The target was a bacterial tRNA (guanine-N(1)-)-methyltransferase C-terminal domain-containing protein, with the sequence: MTGGTFSIALVHYPVYDKNRQIVATAVTNLDIHDIARAARTFGADSYYVVTPVIEQQRLVTRVADHWQSGWGAGYNPKRKMALDLLRVMPDLAAVTEDMQIRHGRKPLVVVTGASGREGAVTDRELAARIRENRDTFLFLFGTGWGMTEDVFDAADLVLAPINGCGDYNHLSVRSAVSIYLDRVFGSR

The starting design was a 64-residue minibinder: GGWSDYFGVEEAIQIFENLLETLQFESPEQVLELVSFFLLDEKNEEVRERVIKLAKEFIEKNFQ

Predicted structure:
Amino acid sequence: MTGGTFSIALVHYPVYDKNRQIVATAVTNLDIHDIARAARTFGADSYYVVTPVIEQQRLVTRVADHWQSGWGAGYNPKRKMALDLLRVMPDLAAVTEDMQIRHGRKPLVVVTGASGREGAVTDRELAARIRENRDTFLFLFGTGWGMTEDVFDAADLVLAPINGCGDYNHLSVRSAVSIYLDRVFGSR
Amino acid sequence: GGWSDYFGVEEAIQIFENLLETLQFESPEQVLELVSFFLLDEKNEEVRERVIKLAKEFIEKNFQ
Repeated sequence: MTGGTFSIALVHYPVYDKNRQIVATAVTNLDIHDIARAARTFGADSYYVVTPVIEQQRLVTRVADHWQSGWGAGYNPKRKMALDLLRVMPDLAAVTEDMQIRHGRKPLVVVTGASGREGAVTDRELAARIRENRDTFLFLFGTGWGMTEDVFDAADLVLAPINGCGDYNHLSVRSAVSIYLDRVFGSR
Repeated sequence: GGWSDYFGVEEAIQIFENLLETLQFESPEQVLELVSFFLLDEKNEEVRERVIKLAKEFIEKNFQ
């Protein structure tokens, strides 16, 4: 129920490890499948997996091929529908270039996962903005210990964090994606 | 299917070793998830055994 389009990106680089060193994190099969299914459920145009590690790009591409056109496509057509959204990119610039080609305009980049950042919008405010506009949106979800400051500084919007009811606030990225997409795009 | 069908045994192992050397893992569970992902359709028992051995050795070295 939106006036525009959106896509999501799972960012495996550049992200921090627990020692604040910039690293590339591993792609997992659970994230690929669960996030693709969430993306399809909430009407994303594309689900981007972002990693500069060539062997990882090959691994993700091979799994995608398996489900998009290989044995998996015949075995589980609904999984194929979700994984048809999956696209592997070496960096975020490649994602925004691909979206410009697909949609004819640059996306507004929305970052998640930043606790306490000044100027964050709520999911409710963002949902209202999306309903009133025909913009194209790209939601970035970080892995590891979060995306780097440069990623946040380049973004157009920062989405308020998901807060629990206590001090524990360590949702898996799969869970965070589903919660944010439901809050912004879900039927009420 | 599997990496060994595309690259043969030794190159499949080298690809897995490169992934272990390049990627950051926060826990043994993430390494085991990579193993499962890498071996998804791999039927060659030598590749399976060597990948599991490499993963175990990596976990012992990096998470003791």

The site combined a target loop running from Ala24 to Thr28 with a helical surface carrying Glu55, Gln56, Arg58, Leu59, Arg62, Val63 and His66. The binder's first helix set Trp3 against that surface, and its second lay along target Glu55 and Gln56. The following binder loop ran beside the target loop, while Phe37, on the binder's third helix, reached both parts of the site.

All structures and effects described here were computed, with each design judged at its predicted interface, and none was measured. Each variant was built on the best design so far, called the parent sequence.

In comparison to the parent sequence, the binder carrying p.Leu23Thr showed a predicted loss of affinity. In the binder's loop, Leu23 had rested against target Ala24, Ala26, Val53 and Gln56. Threonine is shorter and more polar, so it probably suited this largely nonpolar patch less well, but the variant could not be placed reliably on the target.

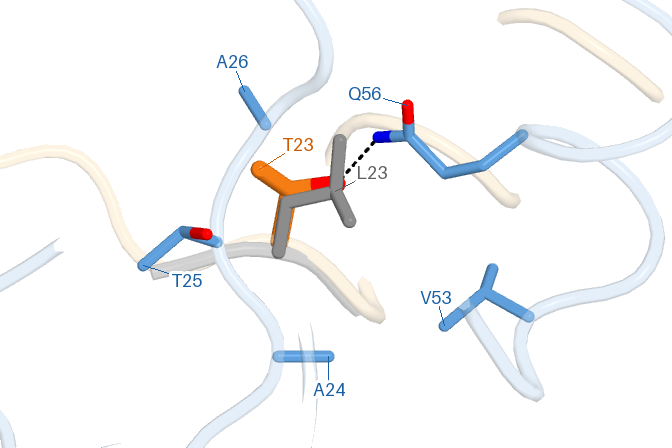
The p.Leu23Thr mutation, with the old side chain in gray, the new one in orange, and target residues including Ala24, Ala26, Val53 and Gln56 in blue. Throughout, dashed lines are the polar contacts of just the one model drawn; some don't hold up in repeat predictions, and the text doesn't count them.

The p.Leu19Gly mutation compromised predicted affinity. Leu19, on the binder's second helix, had lain against target Glu55 and Gln56, whose side chains offer nonpolar carbons beneath their polar tips. The new binding arrangement was uncertain. Glycine removes the side chain and tends to destabilize helices, and either effect could have contributed.

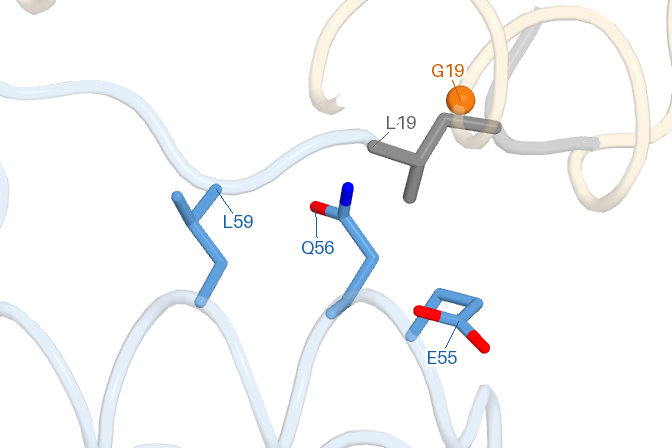
The p.Leu19Gly mutation beside target Glu55, Gln56 and Leu59.

Set against the parent sequence, p.Leu19Asn was predicted to be weaker. Again, no trustworthy arrangement emerged to compare with leucine's contacts on target Glu55 and Gln56. Asparagine approaches leucine in size but is polar and a poorer helix former, suggesting that bulk alone was not enough here.

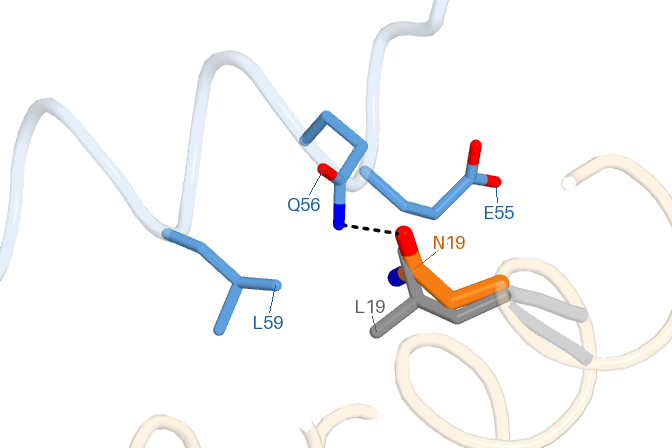
The p.Leu19Asn mutation with target Glu55, Gln56 and Leu59.

Compared with the parent sequence, the binder carrying p.Leu23Ile showed essentially no change in predicted affinity, and it was not kept. Isoleucine retained target Ala26 and Gln56 but gave up Ala24 and Val53. Binder Thr22 and Gln24 also lost touch with target Val53 and Asp17, respectively. Read alongside threonine, this suggested that nonpolar character mattered more than leucine's exact shape.

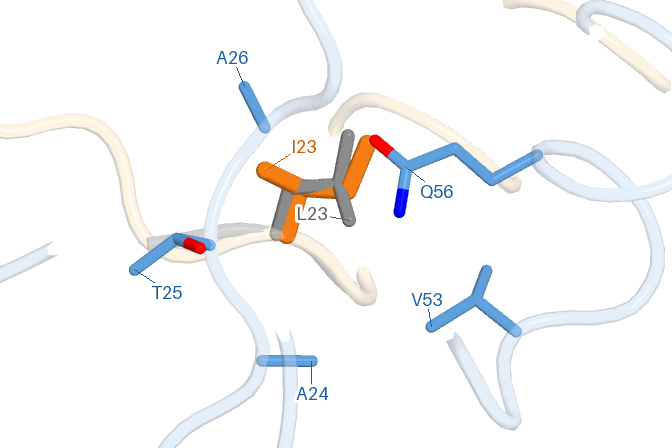
The p.Leu23Ile mutation among target Ala24, Ala26, Val53 and Gln56.

The p.Glu26Asp mutation left modelled affinity about the same, so the parent sequence stayed. Glu26, in the binder's loop, had hydrogen-bonded to target Trp145, which the shorter aspartate only grazed. Elsewhere, binder Asp41 traded its salt bridge with target Arg62 for a hydrogen bond and packing with target His66. Either the Trp145 bond contributed little or the rearrangement offset its loss.

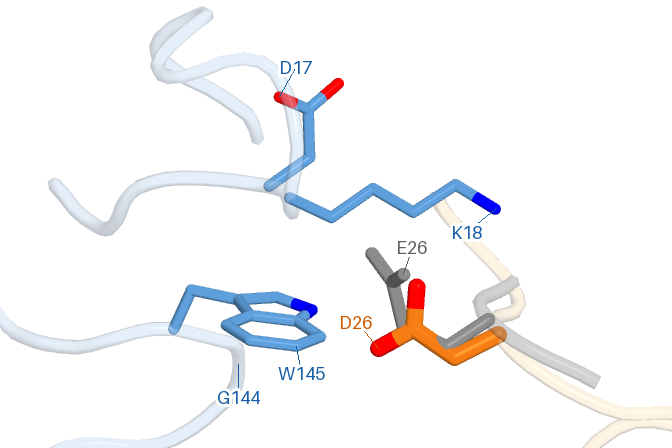
The p.Glu26Asp mutation near target Asp17, Lys18 and Trp145.

Against the parent sequence, p.Glu33Asp was predicted to be far stronger. Glu33, on the binder's third helix, had only brushed target Thr28 and Leu30, whereas aspartate hydrogen-bonded to the backbone of target Asn29. Binder Gln24 gained a backbone hydrogen bond with target Ala26, and binder Gln30 met target Thr28. The shorter side chain plausibly let the binder settle against the target loop, outweighing the loss of binder Asn18's contacts with target Glu55 and binder Asp41's salt bridge with target Arg62. This variant became the parent sequence.

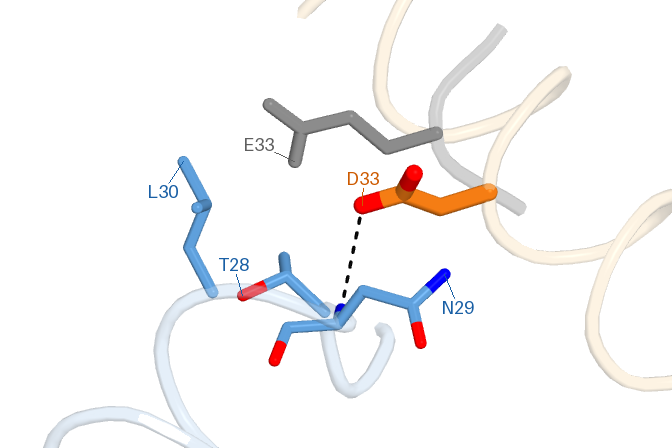
The p.Glu33Asp mutation beside target Thr28, Asn29 and Leu30.

Relative to the new parent sequence, the binder carrying p.Ser36His showed a loss of predicted affinity. Ser36, on the binder's third helix, had hydrogen-bonded to target Asn29, but histidine hardly touched that residue. Its ring may have been too large to place a polar atom where the small hydroxyl had been.

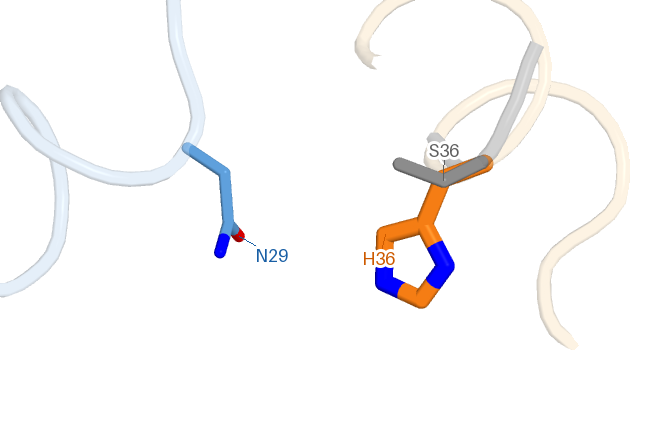
The p.Ser36His mutation next to target Asn29.

The p.Leu40Lys mutation severely compromised predicted affinity. Leu40, in the loop after the binder's third helix, had packed against target Val63 and His66, and lysine kept only His66. Replacing a branched hydrocarbon with a flexible, charged chain probably cost useful hydrophobic contact with the valine. A restored hydrogen bond from binder Asn18 to target Glu55 and new packing of binder Asp33 on target Thr28 did not compensate.

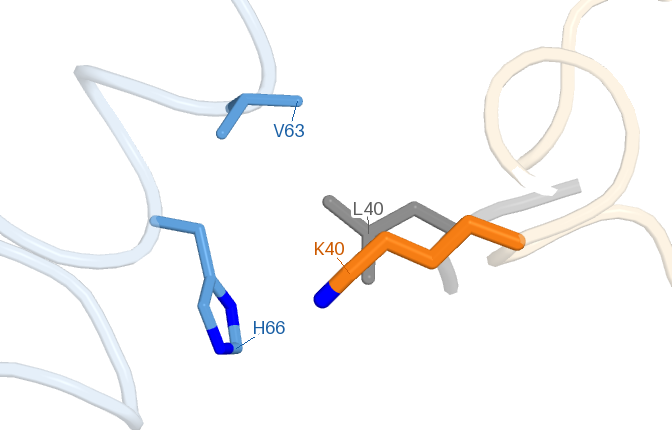
The p.Leu40Lys mutation with target Val63 and His66.

Versus the parent sequence, p.Phe25Lys was computed to be weaker. Phe25, in the binder's loop, had leaned on target Ala26. Lysine found no consistent partner, and the binder sat differently on the target. The aromatic ring may therefore have helped hold the loop in its binding position.

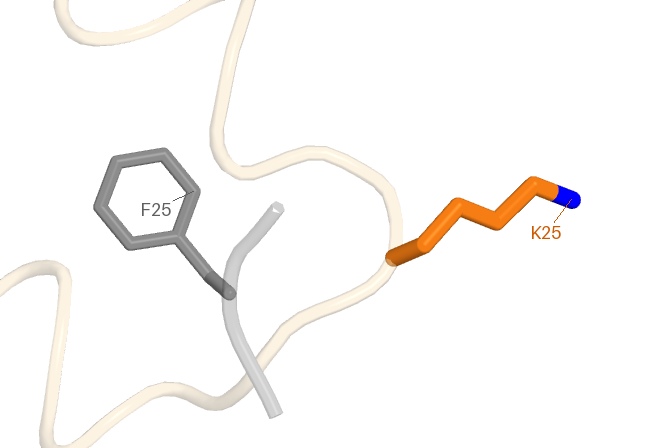
The p.Phe25Lys mutation, with the old binder laid onto the new pose and no target residue close enough to draw.

In comparison to the parent sequence, the binder carrying p.Gln24Lys showed a gain in predicted affinity. Like glutamine, lysine at this loop position touched target Val23 and made backbone hydrogen bonds with target Ala24 and Ala26. It left target Thr25 but packed against target Asp17 and formed a salt bridge with it. That pairing of opposite charges was the likely benefit, and the mutation was carried forward.

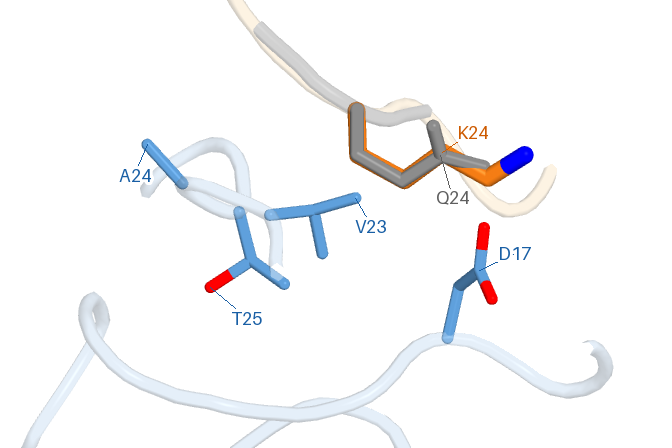
The p.Gln24Lys mutation near target Asp17, Val23, Ala24 and Thr25.

The p.Lys24His + p.Ser36Glu mutations reduced predicted affinity. Binder His24 preserved the backbone bonds and the packing on target Asp17 and Val23, but lost the salt bridge. Binder Ser36 had no stable contact in this parent sequence, and glutamate only skimmed target Asn29. Binder Asn18 and Asp41 gained hydrogen bonds to target Glu55 and His66, respectively. The missing charge pair may have hurt, although the two mutations could not be judged separately.

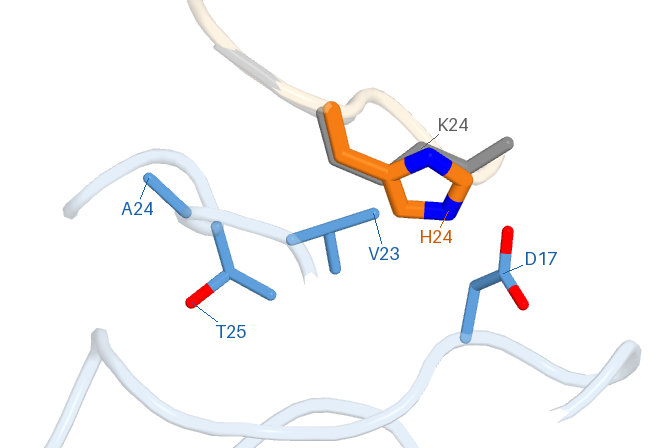
The p.Lys24His mutation with target Asp17, Val23, Ala24 and Thr25.

Set against the parent sequence, p.Lys24His + p.Phe37Met was predicted to be stronger. Histidine again gave up the salt bridge and kept the backbone bonds, this time also touching target Thr25. On the binder's third helix, methionine retained phenylalanine's contacts with target Val27, Thr28, Asn29, Leu59 and Val63, dropping Ile32. Binder Tyr6 reached target Arg62, and the hydrogen bonds from binder Asn18 and Asp41 appeared again. Flexible methionine may have fitted this surface better than a rigid ring, but neither mutation was tried alone. Both entered the parent sequence.

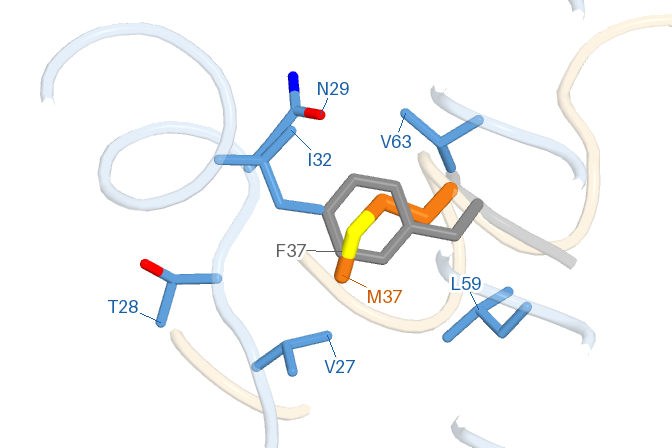
The p.Phe37Met mutation among target Val27, Thr28, Asn29, Ile32, Leu59 and Val63.

Compared with that parent sequence, the binder carrying p.Leu23Phe + p.Phe25Glu showed a large loss of modelled affinity. Binder Leu23 had contacted target Ala26, Val53 and Gln56, whereas phenylalanine reached only target Ala24. Binder Glu25 lost the old ring's contact with target Ala26, and the whole binder shifted position. Extra bulk, a new charge in a nonpolar setting, or both may have dislodged the loop.

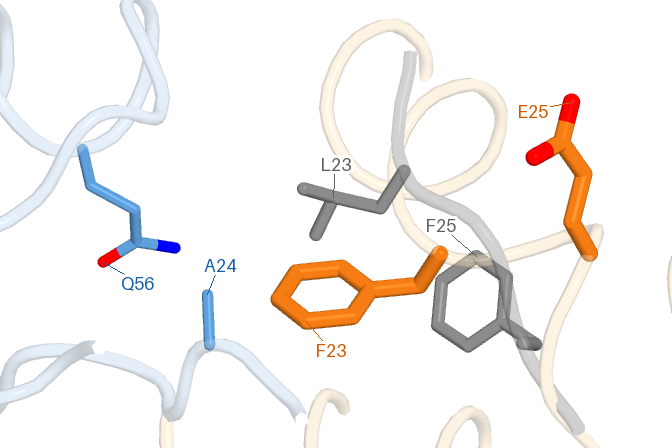
The p.Leu23Phe + p.Phe25Glu mutations near target Ala24 and Gln56, with the old binder laid onto the new pose.

The p.Leu40Ile + p.Asp41Lys mutations spared predicted affinity but were not carried forward. In the binder's loop after the third helix, isoleucine kept leucine's contacts with target Val63 and His66, consistent with a need for nonpolar bulk there. Binder Lys41 still lay against target His66 without aspartate's hydrogen bond, and binder Tyr6 left target Arg62. Tolerance of a charge reversal suggested that binder position 41 was fairly permissive.

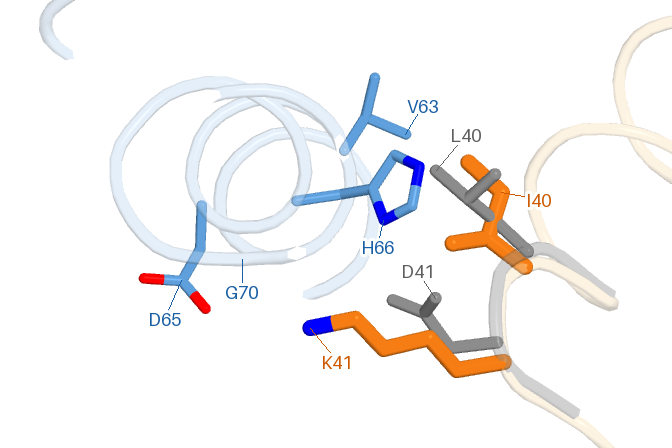
The p.Leu40Ile + p.Asp41Lys mutations beside target Val63, Asp65 and His66.

Against the parent sequence, p.His24Trp + p.Glu26Val was predicted to be far weaker. In the binder's loop, tryptophan kept histidine's contacts and added target Trp145, while valine replaced glutamate's hydrogen bond to that residue with simple packing. Binder Tyr6 lost target Arg62. These contacts did not readily explain so large a drop, since both losses had been tolerated in other variants.

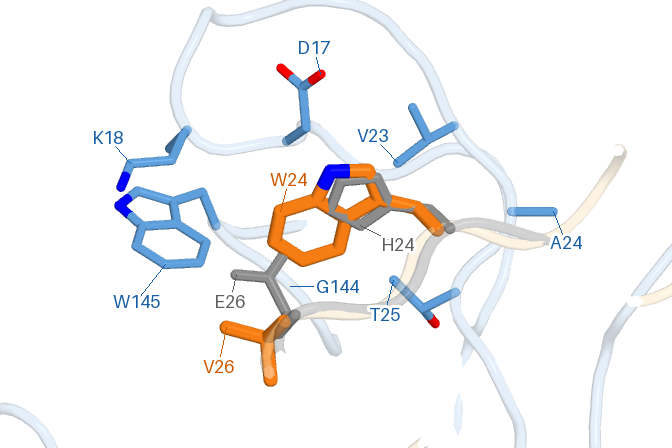
The p.His24Trp + p.Glu26Val mutations near target Asp17, Val23, Thr25 and Trp145.

Relative to the parent sequence, the binder carrying p.Leu19Ile + p.Phe38Gly showed a steep loss of predicted affinity. On the binder's second helix, isoleucine held target Glu55 but lost Gln56. On the third, Phe38 had packed against target Leu59, which glycine scarcely reached. Binder Leu23 and Leu34 picked up target Ala24 and Leu59, respectively, while binder Tyr6 left target Arg62. Removing the ring could have opened a cavity and loosened the helix, though the isoleucine may have shared the blame.

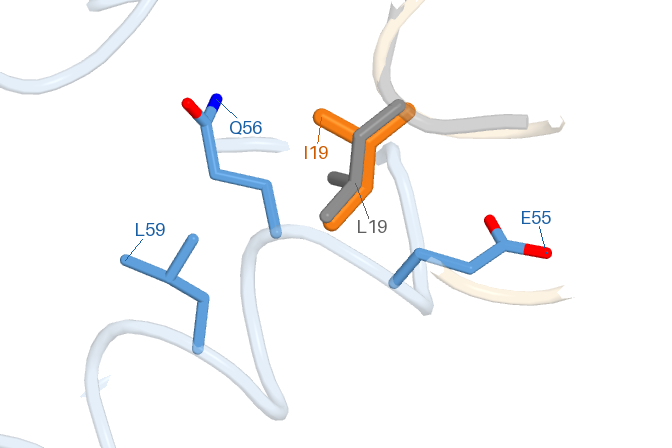
The p.Leu19Ile mutation beside target Glu55, Gln56 and Leu59.

The p.Tyr6Phe + p.Leu23Val mutations left computed affinity about level, and the parent sequence was retained. Phe6, on the binder's first helix, packed on target Arg62 as tyrosine had, so the contact apparently needed no hydroxyl. Valine kept leucine's contacts with target Ala26, Val53 and Gln56. Binder Leu34 gained target Leu59, while binder Thr22 and Gln30 lost target Val53 and Thr28, respectively. Because valine resembles threonine in shape, polarity seemed the likelier cause of threonine's earlier loss, although the sequence backgrounds differed.

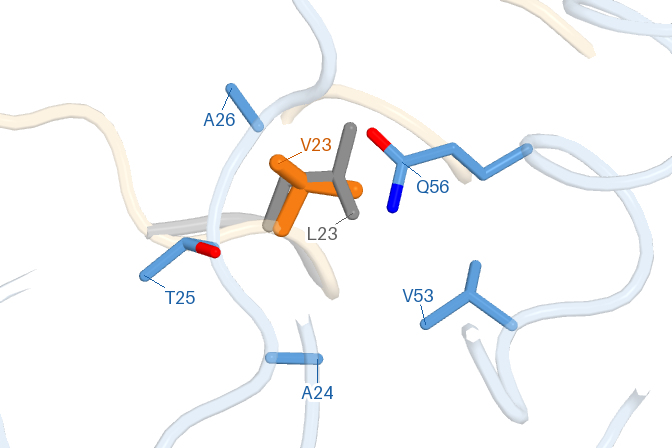
The p.Leu23Val mutation among target Ala24, Ala26, Val53 and Gln56.

Versus the parent sequence, p.Ile15Tyr was predicted to be weaker. Ile15, on the binder's second helix, had rested on target Glu55. Tyrosine kept that contact, hydrogen-bonded to the same residue's backbone and reached target Arg58, but binder Asn18 lost its hydrogen bond to target Glu55. The larger ring may have disturbed the local fit, though the contacts alone gave no clear explanation.

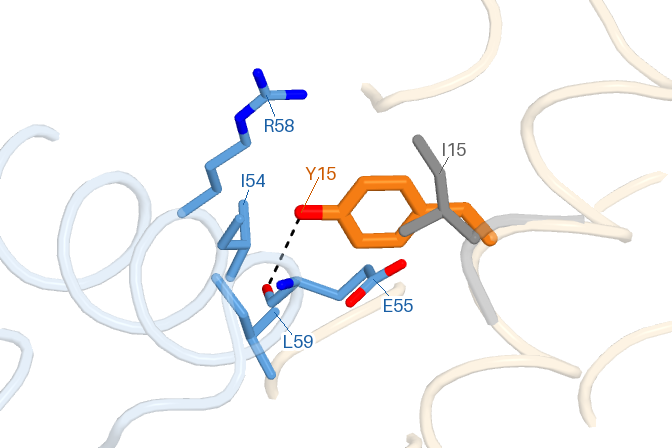
The p.Ile15Tyr mutation near target Ile54, Glu55, Arg58 and Leu59.

The best design overall carried p.Gln24His + p.Glu33Asp + p.Phe37Met relative to the start. It was predicted to bind far better than the starting design, with a confidently modelled interface, and had the sequence: GGWSDYFGVEEAIQIFENLLETLHFESPEQVLDLVSMFLLDEKNEEVRERVIKLAKEFIEKNFQ

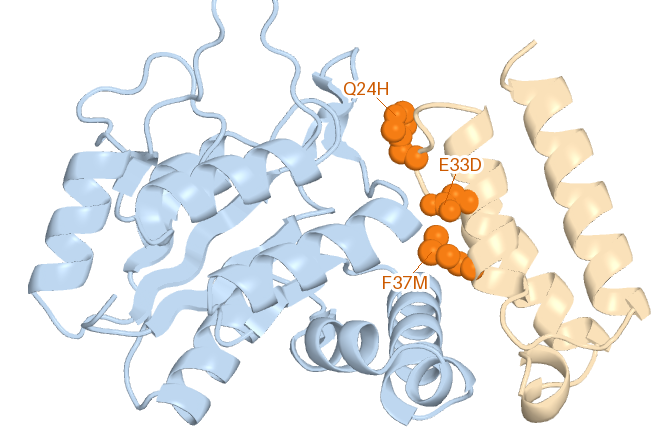
The whole final complex, with the target in pale blue, the binder in pale orange and the side chains that differ from the start as orange spheres.

Taken together, the predictions favored a binder that hydrogen-bonded to the target's backbone between Ala24 and Asn29. The clearest preference was for aspartate over glutamate at binder position 33. Binder position 24 made its backbone bonds with every side chain tried. Lysine there was favored over glutamine, probably through target Asp17, while histidine served in combination with methionine at binder position 37.

Around those bonds, the predictions favored well-fitted nonpolar side chains on the binder: leucine at 19 against target Glu55 and Gln56, leucine or a similar aliphatic residue at 23, and phenylalanine at 25 beside target Ala26. Target Leu59 and Val63 were best covered by designs with binder Met37, Phe38 and either leucine or isoleucine at 40. Binder positions 6, 26 and 41 accepted phenylalanine, aspartate and lysine, respectively.

The predictions disfavored glycine or asparagine at binder position 19, threonine at 23, lysine at 25 or 40, and the larger rings tried at 15 and 36. They also strongly disfavored binder Phe23 with Glu25, Trp24 with Val26, and Ile19 with Gly38, each judged only as a pair.